Side-chain substitutions in a minibinder against a DUF6664 domain-containing protein

The site on this DUF6664 domain-containing protein from Bacillota poses a problem of mixed chemistry. Its helices expose aromatic and aliphatic side chains among glycines, with acidic and basic residues close by, so a binder must cover uneven nonpolar ground without stranding charges away from water. All structures and outcomes described here are computed, and none rests on a binding measurement.

Target sequence: MRKPGEINSLFAHLYCINMGSIISVELKLSEVRAVSDEFRFETFVDAHSNIFREYLSSVIARLPESNEDYRAIQEQMKAIFQQYPKVLEAVDTETAAELSQQECAALIKVMELRNNLTDIEMQTVYFRGCYDGVGYLKKAGIL

Starting binder sequence: DDEEARYAVGAIFGLHALVEFIPDPGLKRALVEALNRIYERSEELGRVPTLDELAEIVRSTFREFQ

Computed backbone of the complex, before any changes:
């Protein structure tokens, strides 16, 4: 049965790869090497997908402690699941269940909240990557 | 050492992500070349390079472009 964190990690992985591909294609004289670099980055990630997934998961795992909006969304989802246990069960088992109109509305809200969490997660992963890149260049004595 | 590999992958991802945000064309070219060498070294090693191995590649590449 699929865990929520695994889906988020896969999505962030695919998103980051697509972002890098788009950015690299728009460069000038380094474009031939940049295009080659983008393909090699994707190949590198594929070859080390477990480690890359763990990196992404470690970044996301800090959000409950560091991001108030993220925490607030988590608390809203928790409250909905406490009020509607059948909605929680349906999400956890990923099986069809007969839900009332109110339970269906609650499920729709949970899906919206999950999407909002994913937006924060993807933004956080992107900026953390950039931040870590700068930090690494400073550590290497380049900046 | 799984933790070392995770930090190294994070560093490589960060360097890749930074390419678009470097305004200086010379530094941008140096970073792209460093990444290419990192990928080549990873293939040769059959593993993710360590942070020290990354640092050596990055430093040596940037010296060539200076």
């Amino acid at each position: 049965m699929r865990k929520p964190g695994e889906i988020n990690s896969l999505f962030a992985h695919l998103y980051c790869i697509n972002m890098g591909s788009i950015i690299s294609v728009e460069l000038k004289l380094s474009e031939v090497r940049a295009v080659s670099d983008e393909f090699r980055f994707e190949t590198f990630v594929d070859a080390h997908s477990n480690i890359f997934r763990e990196y992404l998961s470690s970044v996301i795992a800090r959000l409950p402690e560091s991001n108030e909006d993220y925490r607030a969304i988590q608390e809203q989802m928790k409250a909905i699941f406490q009020q509607y246990p059948k909605v929680l069960e349906a999400v956890d088992t990923e099986t069809a269940a007969e839900l009332s109109q109110q339970e269906c509305a609650a499920l729709i809200k949970v899906m919206e909240l999950r999407n909002n969490l994913t937006d924060i997660e993807m933004q956080t992963v992107y900026f953390r990557g950039c931040y870590d890149g700068v930090g690494y260049l400073k550590k290497a004595g380049i900046l | 050492d799984d933790e070392e590999a995770r930090y190294a992958v994070g560093a490589i991802f960060g360097l890749h992500a930074l390419v678009e945000f470097i305004p200086d064309p010379g530094l941008k070219r140096a970073l792209v070349e460093a990444l290419n060498r990192i990928y080549e070294r990873s293939e040769e090693l059959g593993r993710v390079p360590t942070l020290d191995e990354l640092a050596e590649i990055v430093r040596s590449t940037f010296r060539e472009f200076q």

The binder has 66 residues and three helices. At the start, helix 1 makes most of the contacts, with its Phe13 against target Phe41, Phe52, Tyr55, Val125 and Gly129. Helix 2 lies along target Arg40, Phe44 and His48, and helix 3 meets target Tyr136, Ala140 and Ile142. Every substitution is in the binder, and each step is compared with the parent, meaning the best design up to that point.

1. Glu40Arg, in helix 2, is predicted to be neutral. The glutamate only grazes target Arg40, whereas the arginine lies against target Phe39. The binder shifts, bringing its Tyr39 to target Phe39 and its Leu54 to target Tyr136. Tolerance of a charge reversal suggests that the original acid contributes little. The starting design remains the parent.

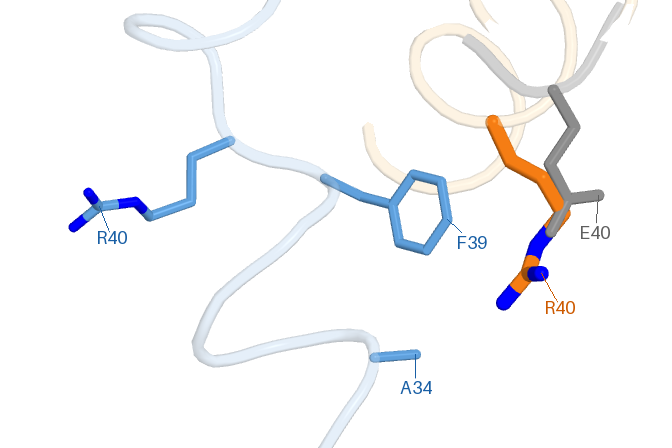
Glu40Arg near target Ala34, Phe39 and Arg40, with the old side chain in gray, the new one in orange and target residues in blue. Dashes in these pictures mark polar contacts in a single prediction; the text follows the consensus of the predictions, so the two can differ.

2. Arg6Leu, in helix 1, is predicted to be deleterious. The arginine rests against target Glu54 and Tyr55, and the leucine variant has no reliable pose from which to read new contacts. A short, branched hydrocarbon is plausibly a poor neighbour for the acidic glutamate. Arg6 stays.

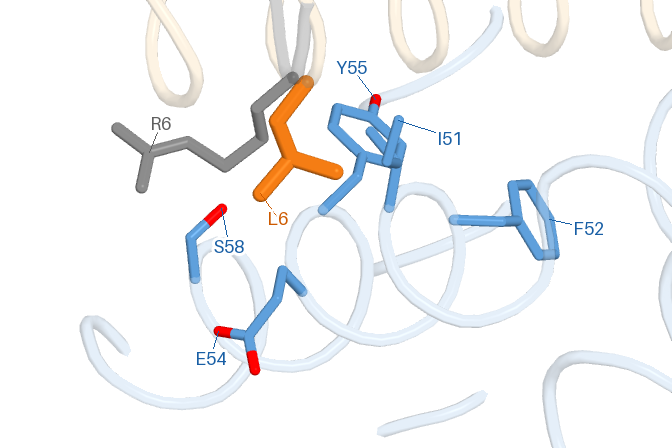
Arg6Leu, with the variant laid onto the earlier design's pose, beside target Ile51, Phe52, Glu54, Tyr55 and Ser58.

3. Leu18Phe, in helix 1, leaves predicted binding about unchanged. Leucine covers target Cys130, Gly133 and Val134, while the ring lies on target Val134 and Leu137. Binder Leu15 takes up target Gly133, and binder Val48 loses target Phe44. Nonpolar contact seems to be redistributed with no net gain, and the parent is kept.

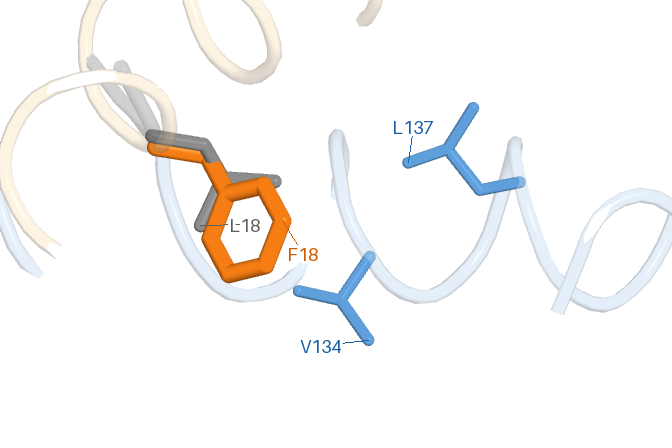
Leu18Phe, with the old binder laid onto the new pose, beside target Val134 and Leu137.

4. Arg29Met and Tyr39Thr, both in helix 2, are together predicted to be harmless. Neither residue at position 29 touches the target consistently. Tyr39 spans target Arg40, Phe41 and Phe44, of which threonine keeps only Phe44. The pose moves: binder Tyr7 reaches target Asp132 and binder Leu54 engages target Tyr136, while binder Phe13, Leu18 and Val48 part from target Tyr55, Val134 and Phe44, respectively. Gains may offset losses, and neither substitution is carried forward.

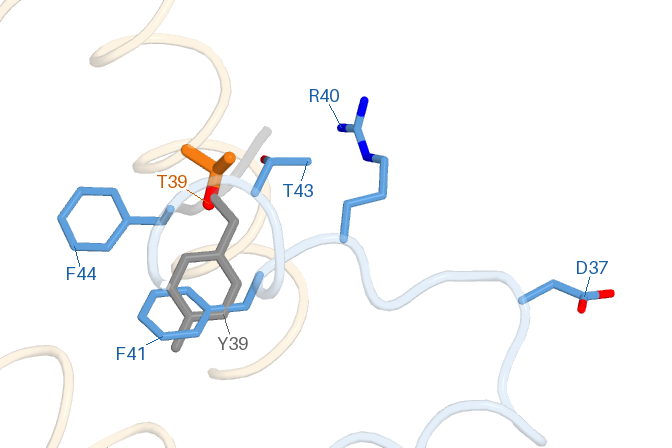
Tyr39Thr with target Asp37, Arg40, Phe41, Thr43 and Phe44.

5. Arg6Lys, in helix 1, scores about level with the parent. Lysine keeps the contact with target Glu54 but gives up target Tyr55. Read with step 2, this suggests that a long, positively charged side chain near the glutamate matters more than contact with the tyrosine. The parent retains arginine.

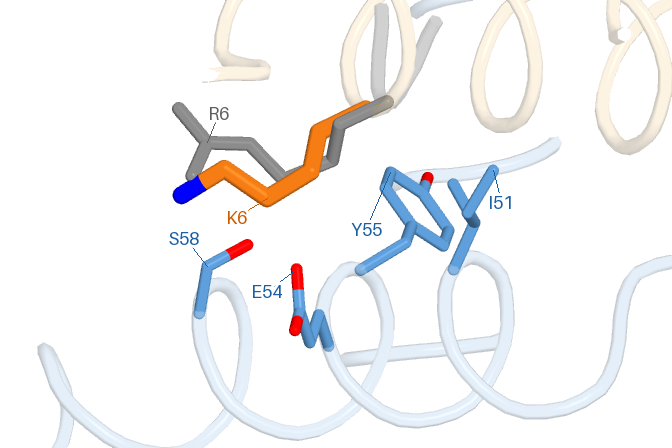
Arg6Lys with target Ile51, Glu54, Tyr55 and Ser58.

6. Leu35Phe in helix 2, combined with Arg59Phe in helix 3, is predicted to diminish binding. In the parent, Leu35 just brushes target Asp37, and Arg59 hydrogen-bonds to the backbone of target Ala140. The variant cannot be placed with confidence. Phenylalanine has no side-chain donor to replace the arginine's, and a ring at position 35 may crowd the target's loop, but the two effects cannot be separated. Both substitutions are dropped.

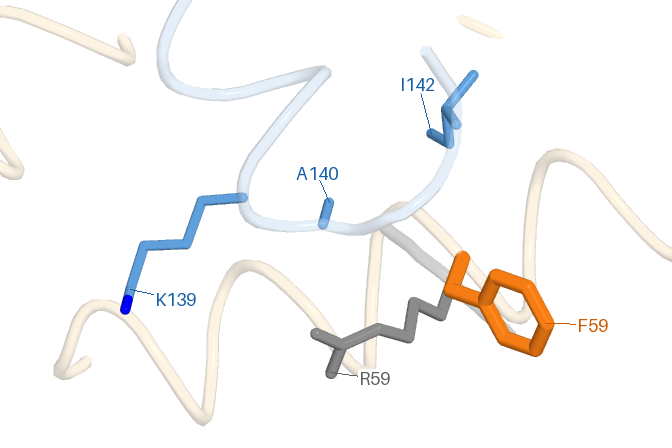
Arg59Phe with target Lys139, Ala140 and Ile142.

7. Leu27Phe, in helix 2, is predicted to be beneficial. The leucine makes no lasting contact, whereas the phenylalanine reaches target Leu137, Ile142 and Leu143. Binder His16 and Tyr39 also gain hydrogen bonds to target Asp37. The likely explanation is that the longer, flat side chain covers an aliphatic patch at the target's C-terminal end that leucine leaves open. This variant becomes the parent.

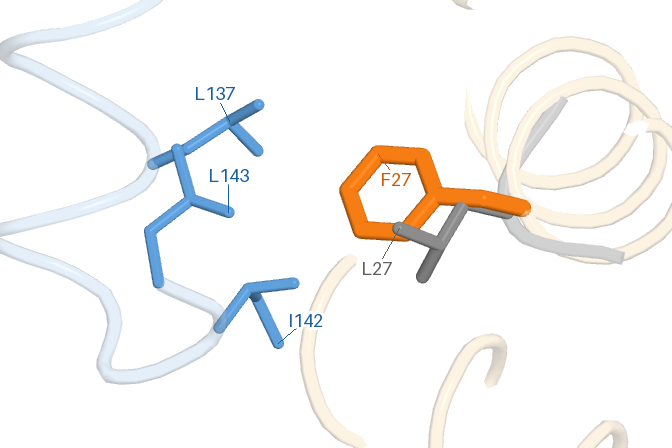
Leu27Phe with target Leu137, Ile142 and Leu143.

8. Ala11Trp in helix 1, with Leu35Tyr in helix 2, scores far below the parent. Ala11 sits against target Tyr136 and Leu35 against target Asp37; with both enlarged, no dependable pose emerges. An indole may not fit where a methyl group already touches the target, although the tyrosine could equally be responsible. The parent stands.

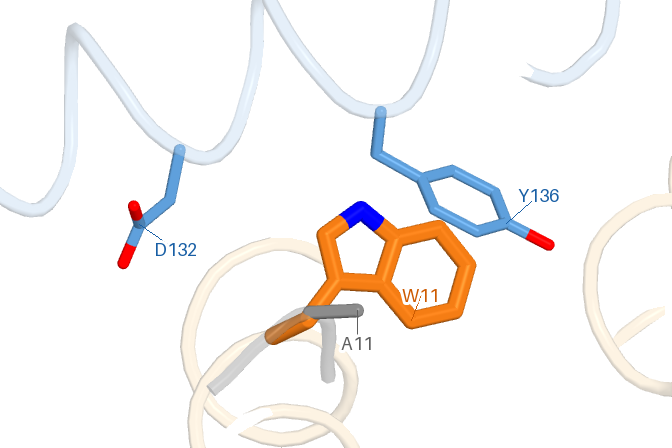
Ala11Trp with target Asp132 and Tyr136.

9. Ile12Tyr in helix 1 and Leu35Arg in helix 2 are jointly predicted to be very harmful. The parent's Ile12 lies on target Phe44 and its Leu35 on target Asp37, but the variant's placement is uncertain. Arginine might be expected to pair with the aspartate, yet any such benefit fails to rescue the combination. Added bulk or buried polar groups at either position could account for the loss, and neither substitution is kept.

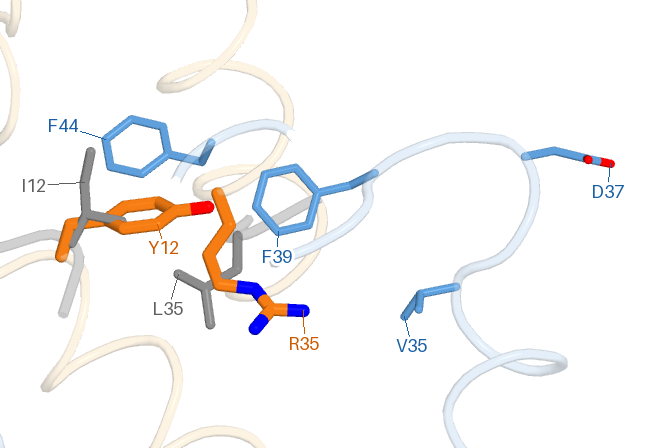
Ile12Tyr and Leu35Arg with target Val35, Asp37, Phe39 and Phe44.

10. For Leu51Glu, in helix 3, the predicted effect is neutral. A backbone hydrogen bond to target Tyr136 gives way to a salt bridge with target Lys139. Elsewhere, binder Glu33 pairs with target Arg33, and binder Tyr39 loses its hydrogen bond to target Asp37. Surface ion pairs compete with water, which may be why the exchange yields nothing overall. Leu51 is retained.

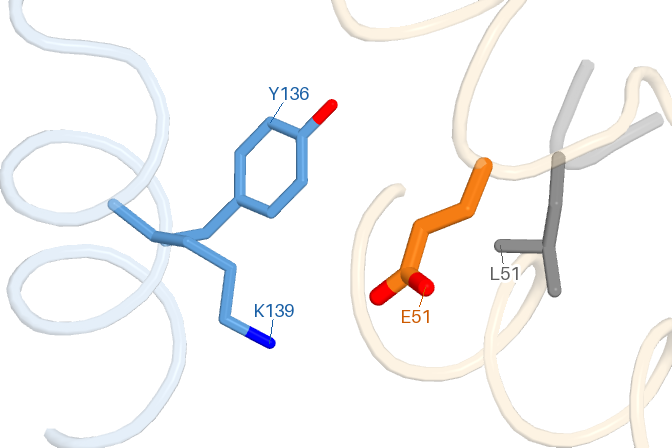
Leu51Glu with target Tyr136 and Lys139.

11. Ala11Leu in helix 1, together with Tyr39Ala in helix 2, is predicted to diminish binding sharply. In the parent, Ala11 touches target Tyr136, while Tyr39 hydrogen-bonds to target Asp37 and lies against it and target Arg40, Phe41 and Phe44. The variant yields no trustworthy pose. Step 4 shows that a smaller residue can be tolerated at position 39, which casts suspicion on crowding at position 11, but alanine may simply remove too much. The pair is discarded.

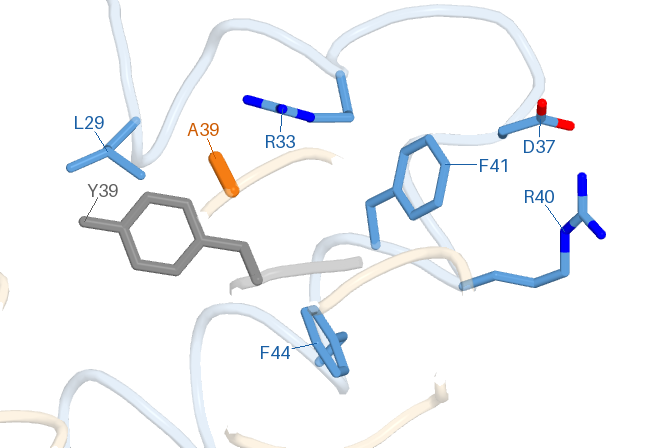
Tyr39Ala with target Leu29, Arg33, Asp37, Arg40, Phe41 and Phe44.

12. Val9Phe, in helix 1, scores below the parent. Valine nestles against target Phe44, Ile51 and Phe52; phenylalanine keeps these and adds target Val45 and His48. The longer contact list does not explain the decline, though the ring may be strained in a space that valine already fills. Val9 stays.

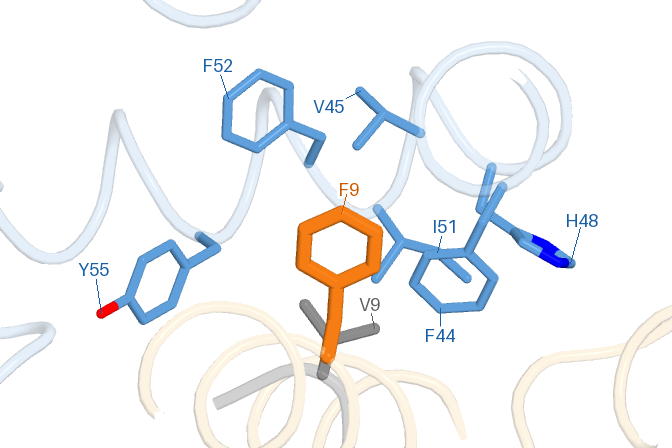
Val9Phe with target Phe44, Val45, His48, Ile51, Phe52 and Tyr55.

13. Glu20Pro in helix 1, paired with Val58Leu in helix 3, is predicted to boost binding. Position 20 has no persistent target contact before or after. Val58 touches target Ile142, and leucine extends to target Tyr136 as well. Binder Leu51 and Leu54 also settle on that tyrosine, while binder Leu15 leaves it and the hydrogen bonds from binder His16 and Tyr39 to target Asp37 disappear. Better enclosure of the aromatic ring is a plausible cause, but proline could act by altering the end of helix 1, so neither substitution can take sole credit. Both pass into the new parent.

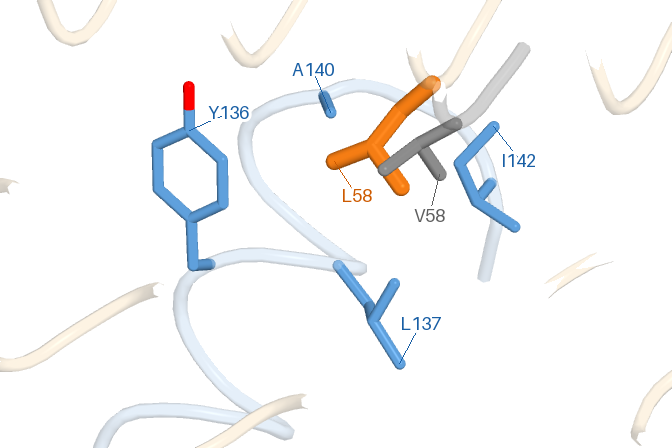
Val58Leu with target Tyr136, Leu137, Ala140 and Ile142.

14. Leu51Val and Phe62Trp, both in helix 3, are predicted to be strongly deleterious. Valine still touches target Tyr136 and adds target Lys139, but the backbone hydrogen bond to the tyrosine is lost. Tryptophan, like phenylalanine, contacts target Ile142. The binder shifts so that its Tyr7 meets target Asp132 and Tyr136 and its Ala11 meets Asp132, while its Phe13 leaves target Tyr55 and its Leu18 leaves target Gly133 and Val134. Similar changes are tolerated in steps 4 and 10, so the contacts do not account for so large a fall. The parent is unchanged.

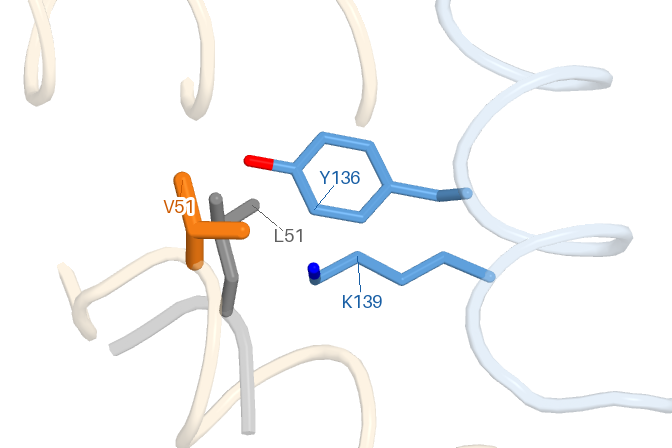
Leu51Val with target Tyr136 and Lys139.

15. With Arg6Leu in helix 1 and Leu58Arg in helix 3, the design scores well below the parent. Arg6 had contacted target Glu54 and Tyr55, and Leu58 target Tyr136 and Ile142; the variant has no credible pose. Arg6Leu alone is unfavorable in step 2, and a charge introduced into the nonpolar cluster at position 58 probably compounds the damage. Neither is adopted.

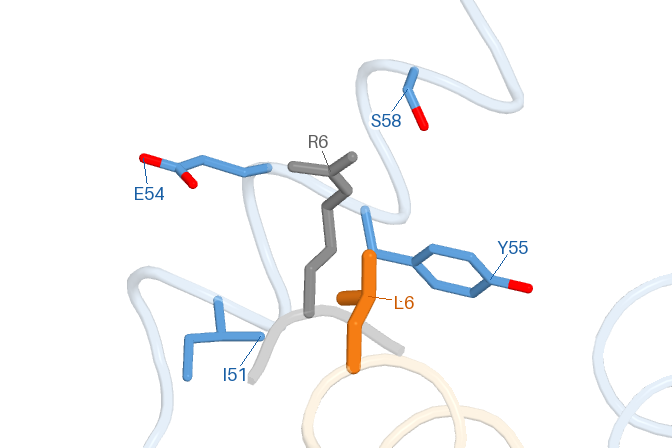
Arg6Leu with target Ile51, Glu54, Tyr55 and Ser58.

16. Val9Phe, now made in helix 1 of the current parent, is predicted to be harmful. The ring keeps valine's contacts with target Phe44, Ile51 and Phe52 and adds target Val45, His48 and Tyr55. Binder Val32 and Asn36 engage target Asp37, while binder Ala5 loses target Ile51. That loss would fit a ring that wedges the helix outward, and agreement with step 12 suggests a size limit here. Valine is kept.

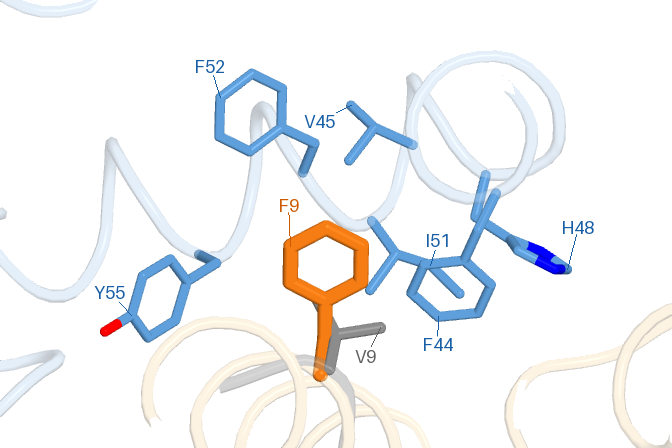
Val9Phe with target Phe44, Val45, His48, Ile51, Phe52 and Tyr55.

17. Tyr39Leu, in helix 2, is predicted to be helpful. Leucine keeps target Arg40 and Phe44 and exchanges target Phe41 for Thr43. The pose shifts, bringing binder Tyr7 onto target Asp132 and Tyr136 and binder Ile12 onto target Phe39. Binder Leu18 releases target Gly133 and Val134, and binder Phe21 releases target Tyr126. A medium-sized hydrocarbon may let the binder reseat while preserving packing that threonine or alanine cannot supply. This variant becomes the parent.

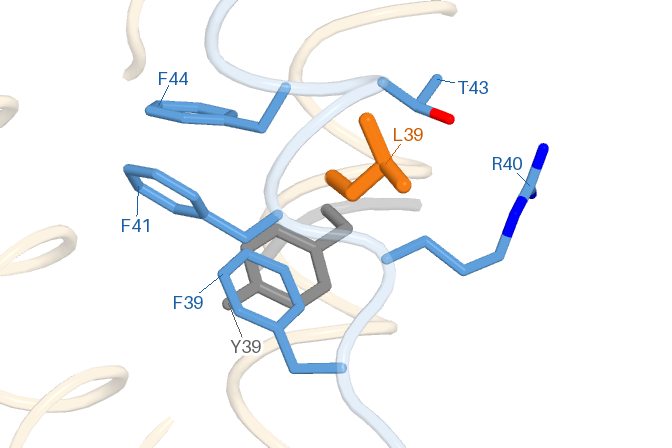
Tyr39Leu with target Phe39, Arg40, Phe41, Thr43 and Phe44.

The best design is that of step 17, carrying Glu20Pro, Leu27Phe, Tyr39Leu and Val58Leu. It scores far above the starting binder, and its interface is predicted with confidence.

Final binder sequence: DDEEARYAVGAIFGLHALVPFIPDPGFKRALVEALNRILERSEELGRVPTLDELAEILRSTFREFQ

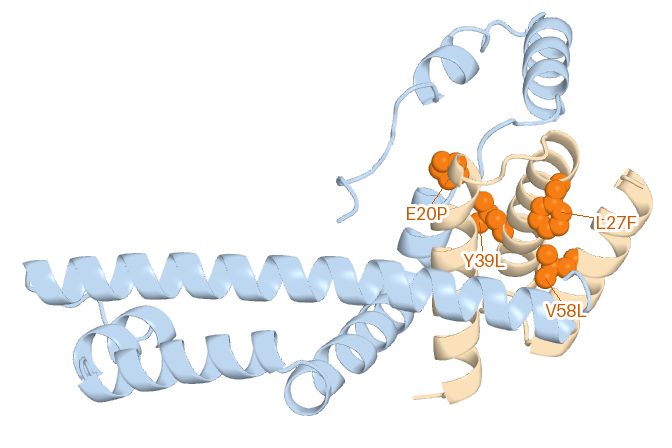
The final complex, with the target in pale blue, the binder in pale orange and side chains that differ from the start as orange spheres.

The predictions favor a largely nonpolar interface with side chains matched closely to the available room. On one side, binder Val9, Ile12 and Leu39 surround target Phe44, beside the unvaried binder Phe13 in its aromatic-rich pocket. Position 9 prefers valine to phenylalanine, and position 39 prefers leucine to tyrosine. On the other side, an aromatic ring at binder position 27 covers target Leu137, Ile142 and Leu143, while binder leucines 51, 54 and 58 gather around target Tyr136. At the rim, binder position 6 favors arginine or lysine beside target Glu54, and binder Ser42 and Arg59 hydrogen-bond to target His48 and the Ala140 backbone.

The predictions argue against leucine at binder position 6 and a large ring at position 9. Less firmly, because the evidence comes from paired substitutions, they also disfavor enlarging binder positions 11, 12 and 35, placing a charge at 58, replacing Arg59 with phenylalanine, and combining Val51 with Trp62. Additional contacts or surface salt bridges are not, by themselves, enough to raise predicted binding.